The binder covers a stretch of helices and loops on UPF0305 protein AW729_06675, from an unclassified Methanosphaera. On this surface, aromatic rings and aliphatic side chains lie among histidines and charged groups. All the structures and binding outcomes described here come from computation, and none from measurement.

Target sequence: MLTEGNLTYDQLKEILQEKADEIKLDDLYELSYLFNDDVKYLPDKYGEDYRKSIVQLMIKRYNLLKNDKKSYPGLVDKDEIAKINELLNREFEDKILNKFNIIIIYTGYFLKEPIHPSSSVFAGLKSISYDGENYYCPIKKHHVENENAICKYCIAKEV

The starting design, a 71-residue minibinder: GRLTEEEAIQANYRYLKKEEGVNASQVTIESAKYREDKAIWVILLRVKATGQEGPYAVNKHRKVYPYHPII

The two are predicted to dock like this:
């Protein structure tokens, strides 16, 4: 839980790193089992490749967070603190997602990347695009009102 | 009620033409499976010319959107 007072990006990073120390590699592999319920409606090889790409990306970002030694100047905006606190306090139906939220925060506020891989495997016949300034996600507009979707925490814009 | 497989595929074709400029003749249906817990059809399409595949969801109101397994 983040305070409503002043919070620097450096302090936020340290909080995320402390929480990351509580996450084990087995937790990241357990997260991949969530995708099993969704991918079983796709051909097995397609679904397996998708699941592996998500797990590999999550492990990469977890390691980037744990090893991040960069300095991040500035204060986190109060509206951003409220949104981050909403995500940190959220109780997902799939409880492993409660541990995943720190990686979502790191991805958006520090890496400045979309949550999902930009591979075409993930977005119908379309993919996430980048115009040199913003990422655009073809899925996001369909899920902003879905309470179980993480898309509202993603930096990619609607198309 | 629940759409038939054919009704869902036809809704998907209309979406592709209208929103993505892709004609039904340009794709093949690789799979169509009904997902009970979300009340949607999950349809995997393949572009004939390139082999690119992409999954879509079709709900009971014929609304179509790209299917993303984790939401």
């Amino acid at each position: 839980m983040l305070t409503e007072g002043n919070l620097t990006y450096d302090q936020l990073k340290e909080i995320l790193q402390e929480k990351a120390d509580e996450i084990k590699l087995d937790d990241l592999y357990e997260l991949s089992y969530l995708f099993n319920d969704d991918v079983k409606y796709l051909p097995d090889k397609y679904g397996e490749d998708y699941r592996k790409s998500i797990v590999q990306l999550m492990i990469k970002r977890y390691n980037l967070l744990k090893n991040d030694k960069k300095s991040y100047p500035g204060l986190v905006d109060k509206d951003e603190i409220a949104k981050i606190n909403e995500l940190l306090n959220r109780e997902f139906e799939d409880k492993i997602l409660n541990k995943f939220n720190i990686i979502i925060i790191y991805t958006g506020y520090f890496l400045k990347e979309p949550i999902h891989p930009s591979s075409s495997v993930f977005a119908g016949l379309k993919s996430i695009s980048y115009d040199g300034e913003n990422y655009y996600c073809p899925i996001k507009k369909h899920h902003v009102e879905n309470e179980n979707a993480i898309c509202k925490y993603c930096i990619a814009k609607e198309v | 009620g629940r759409l038939t497989e054919e009704e869902a595929i036809q809704a998907n074709y209309r979406y592709l033409k209208k929103e993505e400029g892709v004609n039904a003749s340009q794709v093949t249906i690789e799979s169509a499976k009904y997902r009970e817990d979300k009340a949607i059809w999950v349809i995997l399409l393949r572009v004939k010319a390139t082999g690119q595949e992409g999954p879509y969801a079709v709900n009971k109101h014929r609304k179509v959107y790209p299917y993303h397994p984790i939401i």

The binder meets the target with its helix, four strands and a C-terminal tail. Each step edits the working design, the best so far, and its edits are kept only if it comes out ahead.

Step 1. What do Lys33Glu, in the binder's first strand, and Tyr67Leu, in its tail, do together?

Prediction: The pair comes out behind. Lys33 lies against the target's Tyr41, a contact glutamate does not hold here. Tyr67 touches the target's Leu42 and hydrogen-bonds to the backbone of Asp38, whereas leucine makes a backbone bond to Gly124. The binder settles differently, and its Arg35 loses a salt bridge to the target's Asp38. Either edit could be responsible.

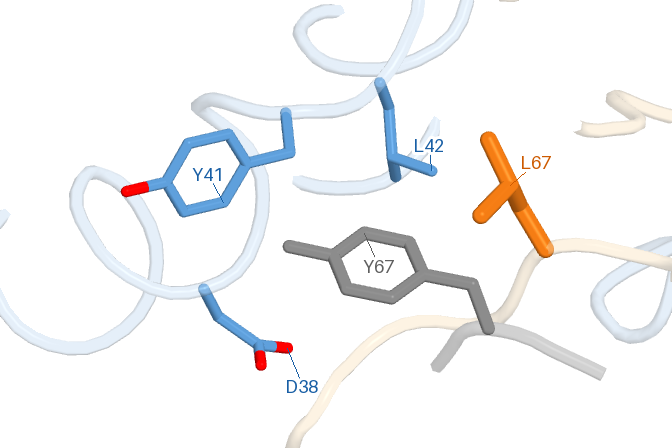
Tyr67Leu, with the old side chain in gray, the new one in orange and the target's Asp38, Tyr41 and Leu42 in blue. In every panel, a dashed line is a polar contact in that particular model; the text goes by what most predictions agree on, which may be fewer bonds.

Step 2. How does the binder fare with Ser31His in the first strand, Lys38Leu in a loop and Lys63Arg in the fourth strand?

Prediction: These edits are expected to hurt. Histidine keeps serine's contact with the target's Pro43 and adds a hydrogen bond to the Tyr41 backbone. The lysines only graze the target's Asp38 and His142, and their replacements find no lasting partner. Such small changes leave the decline unexplained.

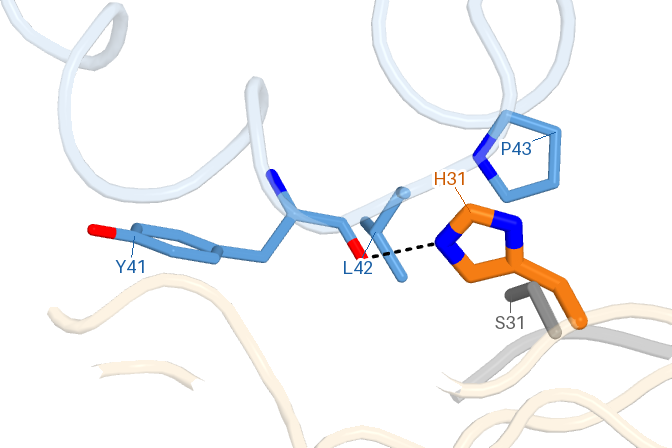
Ser31His beside the target's Tyr41, Leu42 and Pro43.

Step 3. What about Glu19Met in the helix and Ile71Met at the tip of the tail?

Prediction: The design stays about level and is not kept. Position 19 trades a faint contact with the target's Lys126 for one with Lys141. Met71 reaches beyond isoleucine's partner, the target's Ala149, to His143 and Cys151, with no evident net benefit.

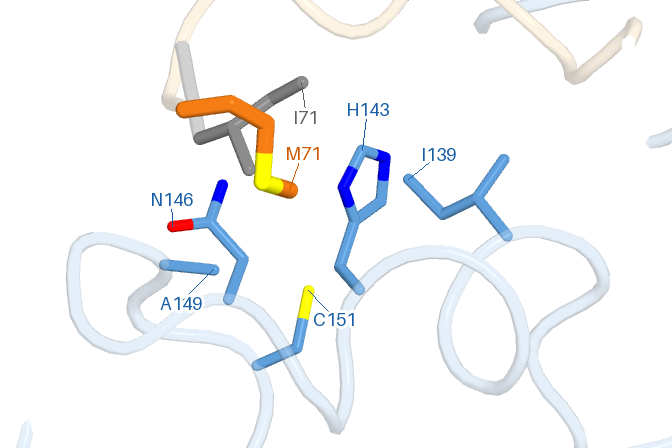
Ile71Met with the target's His143, Ala149 and Cys151.

Step 4. What follows from Leu16Trp in the helix and Arg35Lys in the first strand?

Prediction: This version falls behind. Lysine preserves the salt bridge to the target's Asp38 and the contact with Tyr41, but fits less closely against Asp38 than arginine. Tryptophan gives up leucine's light touch on the target's Leu125. Keeping the charge is not enough in this pairing, though the bulky tryptophan may be the cause.

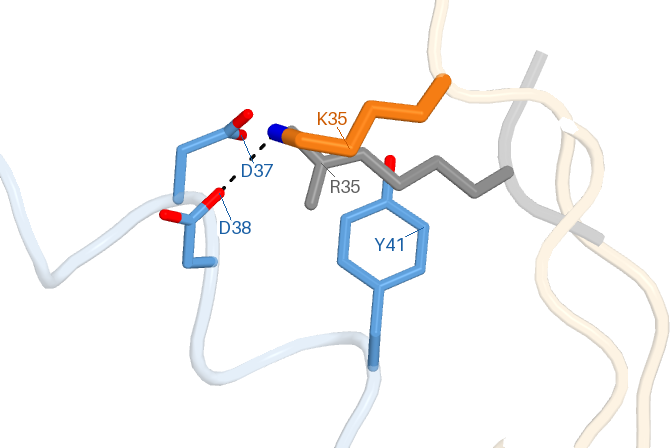
Arg35Lys near the target's Asp38 and Tyr41.

Step 5. What does Leu44Ala, in the second strand, do alone?

Prediction: It is expected to hurt. Leucine spans the target's Pro43 and Tyr46, while alanine reaches only Pro43. The binder's Val47 also leaves the target's Leu125, so in this setting the smaller side chain may loosen the strand's hydrophobic fit.

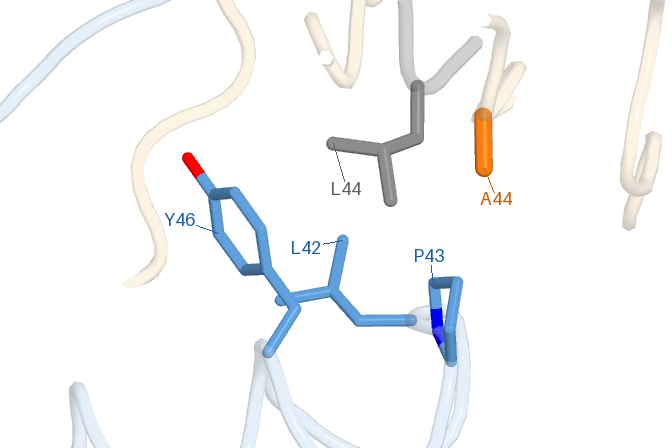
Leu44Ala beside the target's Pro43 and Tyr46.

Step 6. How do Arg35Val and, in the fourth strand, Pro66Tyr work out?

Prediction: They come out far behind, with no reliable placement of the binder on the target. Valine cannot supply arginine's salt bridge to the target's Asp38. Pro66 nestles among the target's Ala123, Ile139 and His142, where tyrosine may be too large. Both explanations are inferred from the earlier structure.

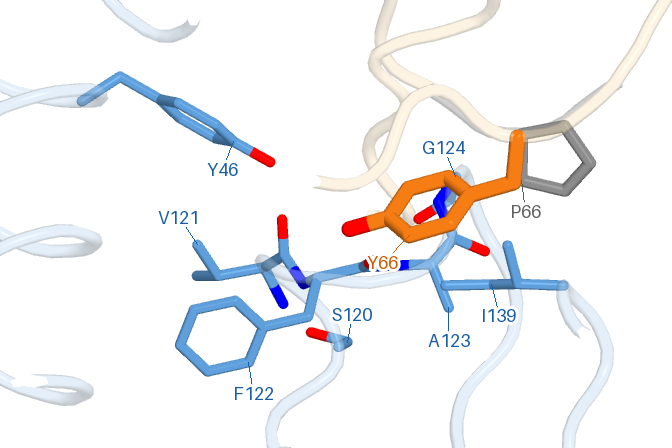
Pro66Tyr, laid onto the earlier design's pose, near the target's Phe122, Ala123 and Ile139.

Step 7. What happens with Pro55Ala in the third strand and Pro69Leu in the tail?

Prediction: The pair comes out ahead and enters the working design. Ala55 keeps proline's contact with the target's Tyr46 but lets go of Leu42 and Gly124. Leu69 retains the target's Asp38, Val39 and Tyr50 and extends to Phe35, Arg51 and Ile54, plausibly filling a largely hydrophobic pocket better. The binder's helix also engages, with Tyr15 hydrogen-bonding to the target's His142 and Glu19 forming a salt bridge to its Lys141. Neither edit can take sole credit.

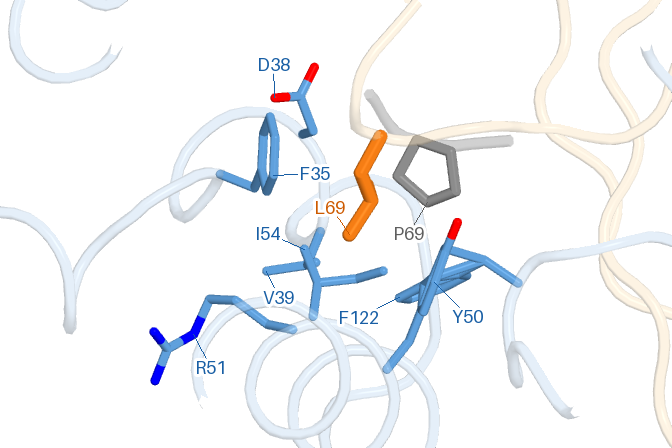
Pro69Leu among the target's Phe35, Val39, Tyr50, Arg51 and Ile54.

Step 8. Where do Gln52Leu in the third strand, Tyr65Phe in the fourth and Leu69Thr leave the design?

Prediction: They leave it behind the working design. Leu52 still touches the target's Leu125 but cannot make glutamine's hydrogen bond to its backbone. Phe65 keeps the target's His142 and loses His143. The shorter, polar Thr69 hydrogen-bonds to the target's Tyr50 but withdraws from Val39, Arg51 and Ile54, probably a poor trade.

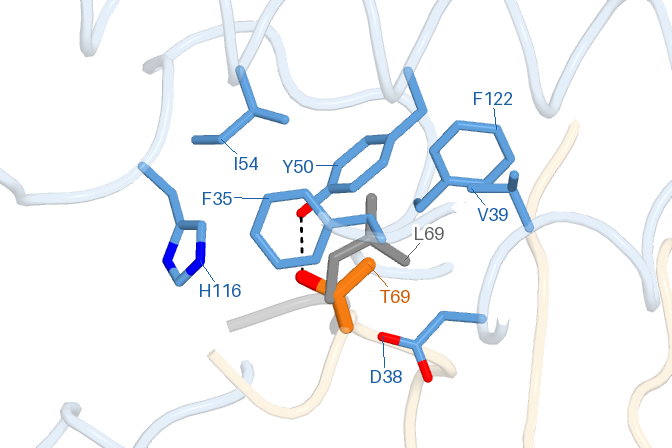
Leu69Thr with the target's Phe35, Val39, Tyr50 and Ile54.

Step 9. What is the effect of Arg35Gln alone?

Prediction: The edit is expected to hurt. Glutamine still rests against the target's Tyr41, but both the salt bridge and the close fit with Asp38 disappear. With nothing else edited, this suggests that arginine's pairing with the acid matters.

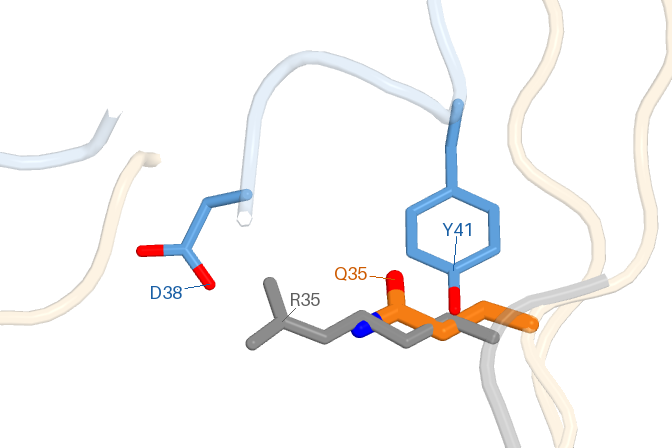
Arg35Gln facing the target's Asp38 and Tyr41.

Step 10. What comes of Tyr65Arg with His68Gln and Ile70Gly in the tail?

Prediction: This set comes out ahead and is carried forward. Arg65 keeps the target's His142 but not His143. Gln68 stays against the target's His116 and Ile139, without histidine's hydrogen bond to His116. Ile70 only brushes the target, whereas Gly70 hydrogen-bonds through its backbone to the target's Asp38. Glycine's flexibility may let the tail settle, but its share of the gain is unknown.

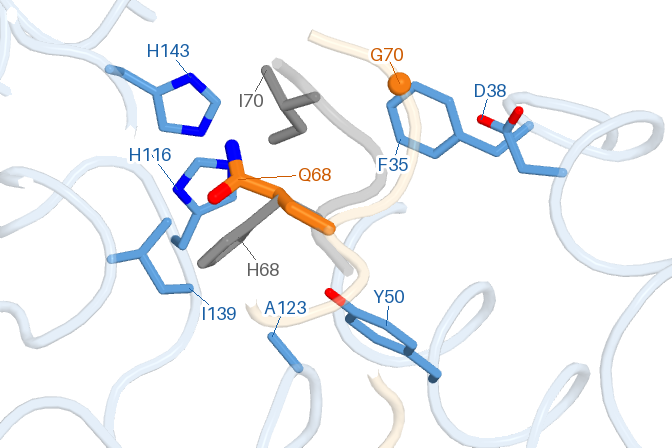
His68Gln and Ile70Gly near the target's Asp38, His116 and Ile139.

Step 11. How does Glu53Ile, in the third strand, compare?

Prediction: It comes out behind. Both side chains lie against the target's Tyr46. Elsewhere, the binder's Ser31 and Val42 lose the target's Pro43 and Leu42, while other contacts form, including a salt bridge from binder Lys38 to target Glu93. This mixed exchange offers no clear explanation.

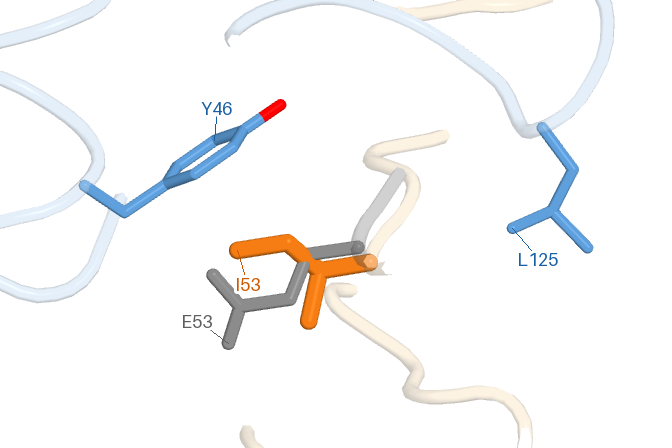
Glu53Ile with the target's Tyr46 and Leu125.

Step 12. What do Gly54Glu, in the third strand, and Tyr67Thr bring?

Prediction: They are expected to hurt badly. Gly54 skims the target's surface, and glutamate adds contact with its Ala123 and a hydrogen bond to the Gly124 backbone. Threonine forfeits tyrosine's hold on the target's Asp38, Leu42 and Tyr50, only grazing Tyr46 and His143. Losing the ring, crowding position 54, or both could account for the drop.

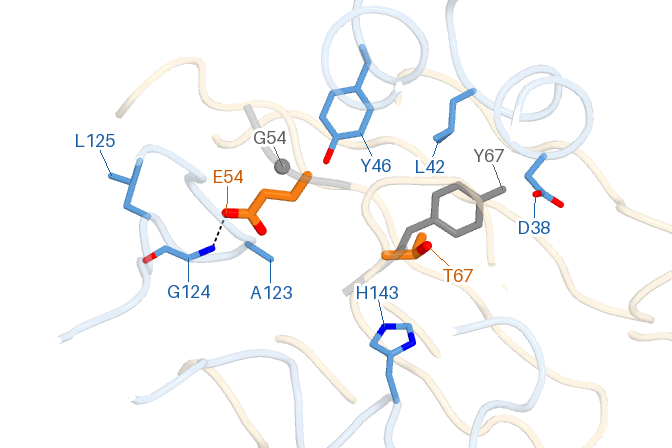
Tyr67Thr and Gly54Glu with the target's Asp38, Leu42, Ala123 and Gly124.

Step 13. What if Arg35Gln is combined with Tyr67Arg and, in the fourth strand, Val64His?

Prediction: The design falls far behind, and its position on the target is too uncertain to read contacts from. Val64 has only a marginal contact with the target's His142, but Arg35 and Tyr67 both hold the target's Asp38. Replacing them together plausibly costs more than replacing the arginine alone.

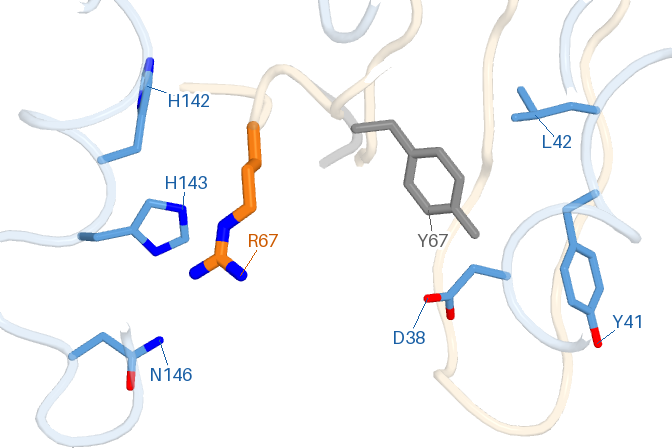
Tyr67Arg, laid onto the earlier design's pose, near the target's Asp38, Tyr41 and Leu42.

Step 14. How do the third-strand neighbors Ala55Asn and Tyr56Met perform?

Prediction: Together they come out behind. Ala55 uses its backbone to hydrogen-bond with the target's Tyr46 and Ala123, and asparagine bonds to Gly124 instead. Methionine covers the target's Gly124 and Leu125 as tyrosine does, but lacks the hydrogen bond to the Leu125 backbone. The original bonds may align the strand better.

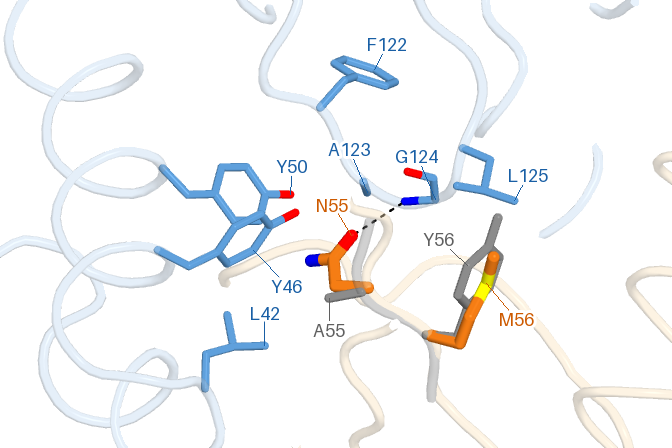
Ala55Asn and Tyr56Met with the target's Tyr46, Ala123, Gly124 and Leu125.

Step 15. What results from Lys33Glu with Gln68Met and Gly70Lys?

Prediction: The outcome is essentially unchanged, so the working design stands. This time Glu33 stays against the target's Tyr41. Met68 keeps the target's Ile139 and swaps His116 for His143. Lys70 retains the backbone bond to the target's Asp38, showing that it does not require glycine, and adds contacts with Leu34, Phe35 and Asp94. These positions may be tolerant, or the effects may cancel.

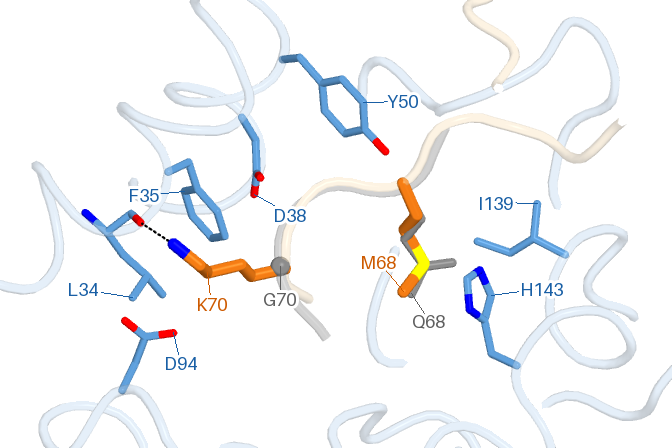
Gln68Met and Gly70Lys with the target's Leu34, Phe35, Asp94, Ile139 and His143.

Step 16. Where does Gly54Ala with Leu69Pro land?

Prediction: It lands far behind. Alanine presses against the target's Gly124 and Leu125, and the binder's Tyr56 loses its fit against Leu125. Proline retreats from the target's Phe35, Arg51 and Ile54, and leucine's backbone hydrogen bond to Tyr50 goes too. An emptier pocket is a likely cost, though the added methyl at position 54 may also matter.

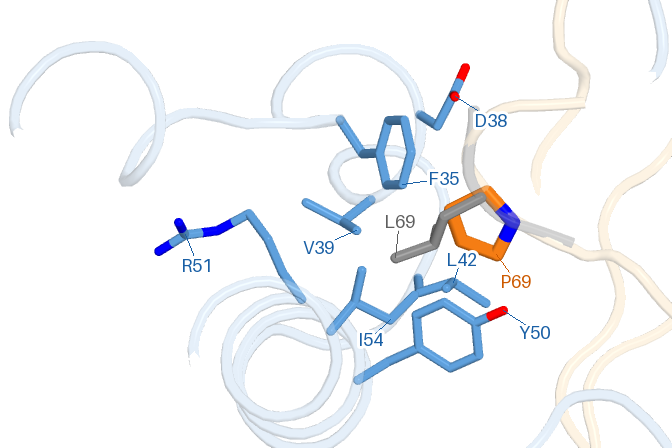
Leu69Pro among the target's Phe35, Val39, Tyr50, Arg51 and Ile54.

Step 17. What does Tyr34Phe, in the first strand, change?

Prediction: It is expected to make little difference and is not adopted. Either ring has only a glancing contact with the target's Tyr41, so the hydroxyl appears unimportant to this interface.

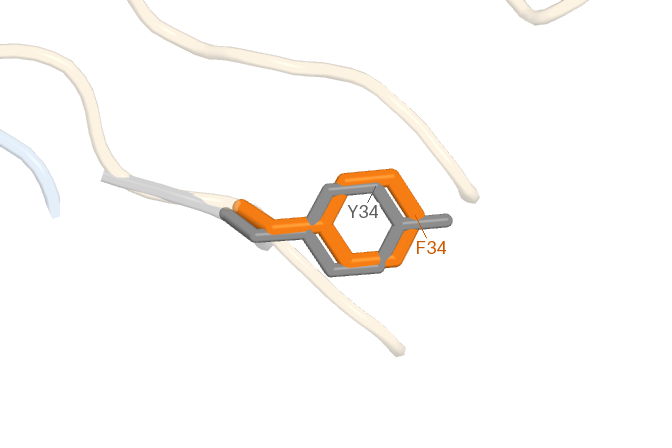
Tyr34Phe, with no target residue close enough to be drawn.

Step 18. What does Leu44Ala do in the current working design?

Prediction: Here it comes out ahead and is kept. As in step 5, alanine holds the target's Pro43 and gives up Tyr46. Now, however, the binder's Val47 stays on the target's Leu125, its Leu45 joins it there, and its Lys33 hydrogen-bonds to the backbone of the target's Lys40. The intervening edits may let the strands use the freed space to settle differently.

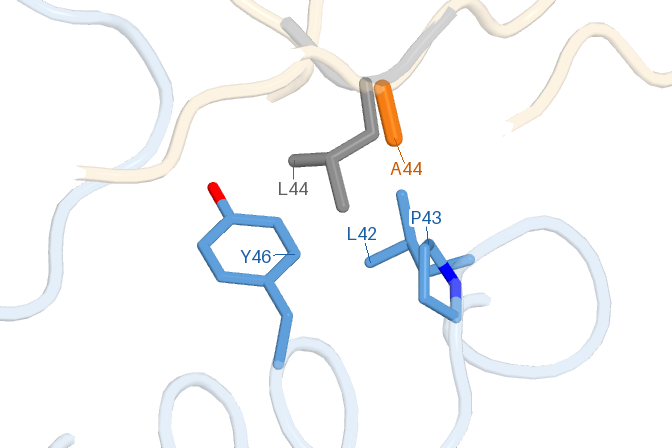
Leu44Ala with the target's Leu42, Pro43 and Tyr46.

This last design is the best overall, far ahead of the start in the prediction and with a confidently modelled interface. It carries Leu44Ala, Pro55Ala, Tyr65Arg, His68Gln, Pro69Leu and Ile70Gly.

Final sequence: GRLTEEEAIQANYRYLKKEEGVNASQVTIESAKYREDKAIWVIALRVKATGQEGAYAVNKHRKVRPYQLGI

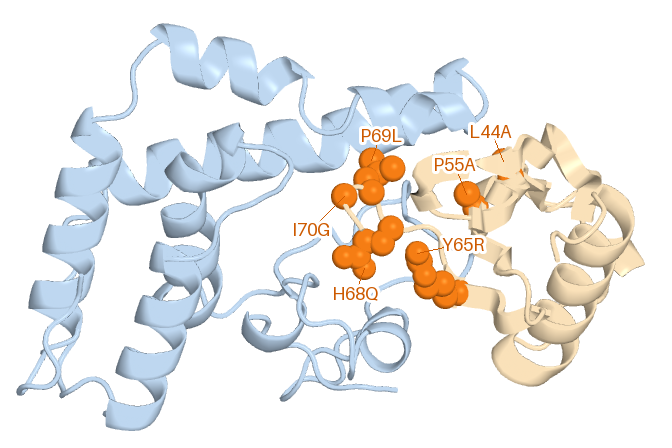
The whole final complex, with the target in pale blue, the binder in pale orange and the side chains that differ from the start as orange spheres.

What does this target want from a binder?

The predictions favor arginine at binder position 35, paired with the target's Asp38 and lying against Tyr41. They also favor tyrosine at 67, beside the target's Leu42, and a hydrophobic side chain with leucine's reach at 69, in the pocket lined by the target's Phe35, Val39, Tyr50 and Ile54. Pro66 supplies a compact fit against the target's Ile139 and His142.

Along the target's loop from Ala123 to Leu125, the favored designs have small residues at binder positions 54 and 55, with Gln52 and Tyr56 hydrogen-bonding to the target's backbone. Most of these preferences, including those at 67 and 69, rest on combined edits and are less certain than the one at 35. Binder position 34 tolerates phenylalanine, positions 68, 70 and 71 seem to allow some variety, and the better size at 44 depends on the rest of the design.

The predictions argue against removing the charge at binder position 35, replacing the ring at 67, shortening 69, or adding bulk at 54 or 66. Extra contacts and greater hydrophobicity do not by themselves promise stronger predicted binding.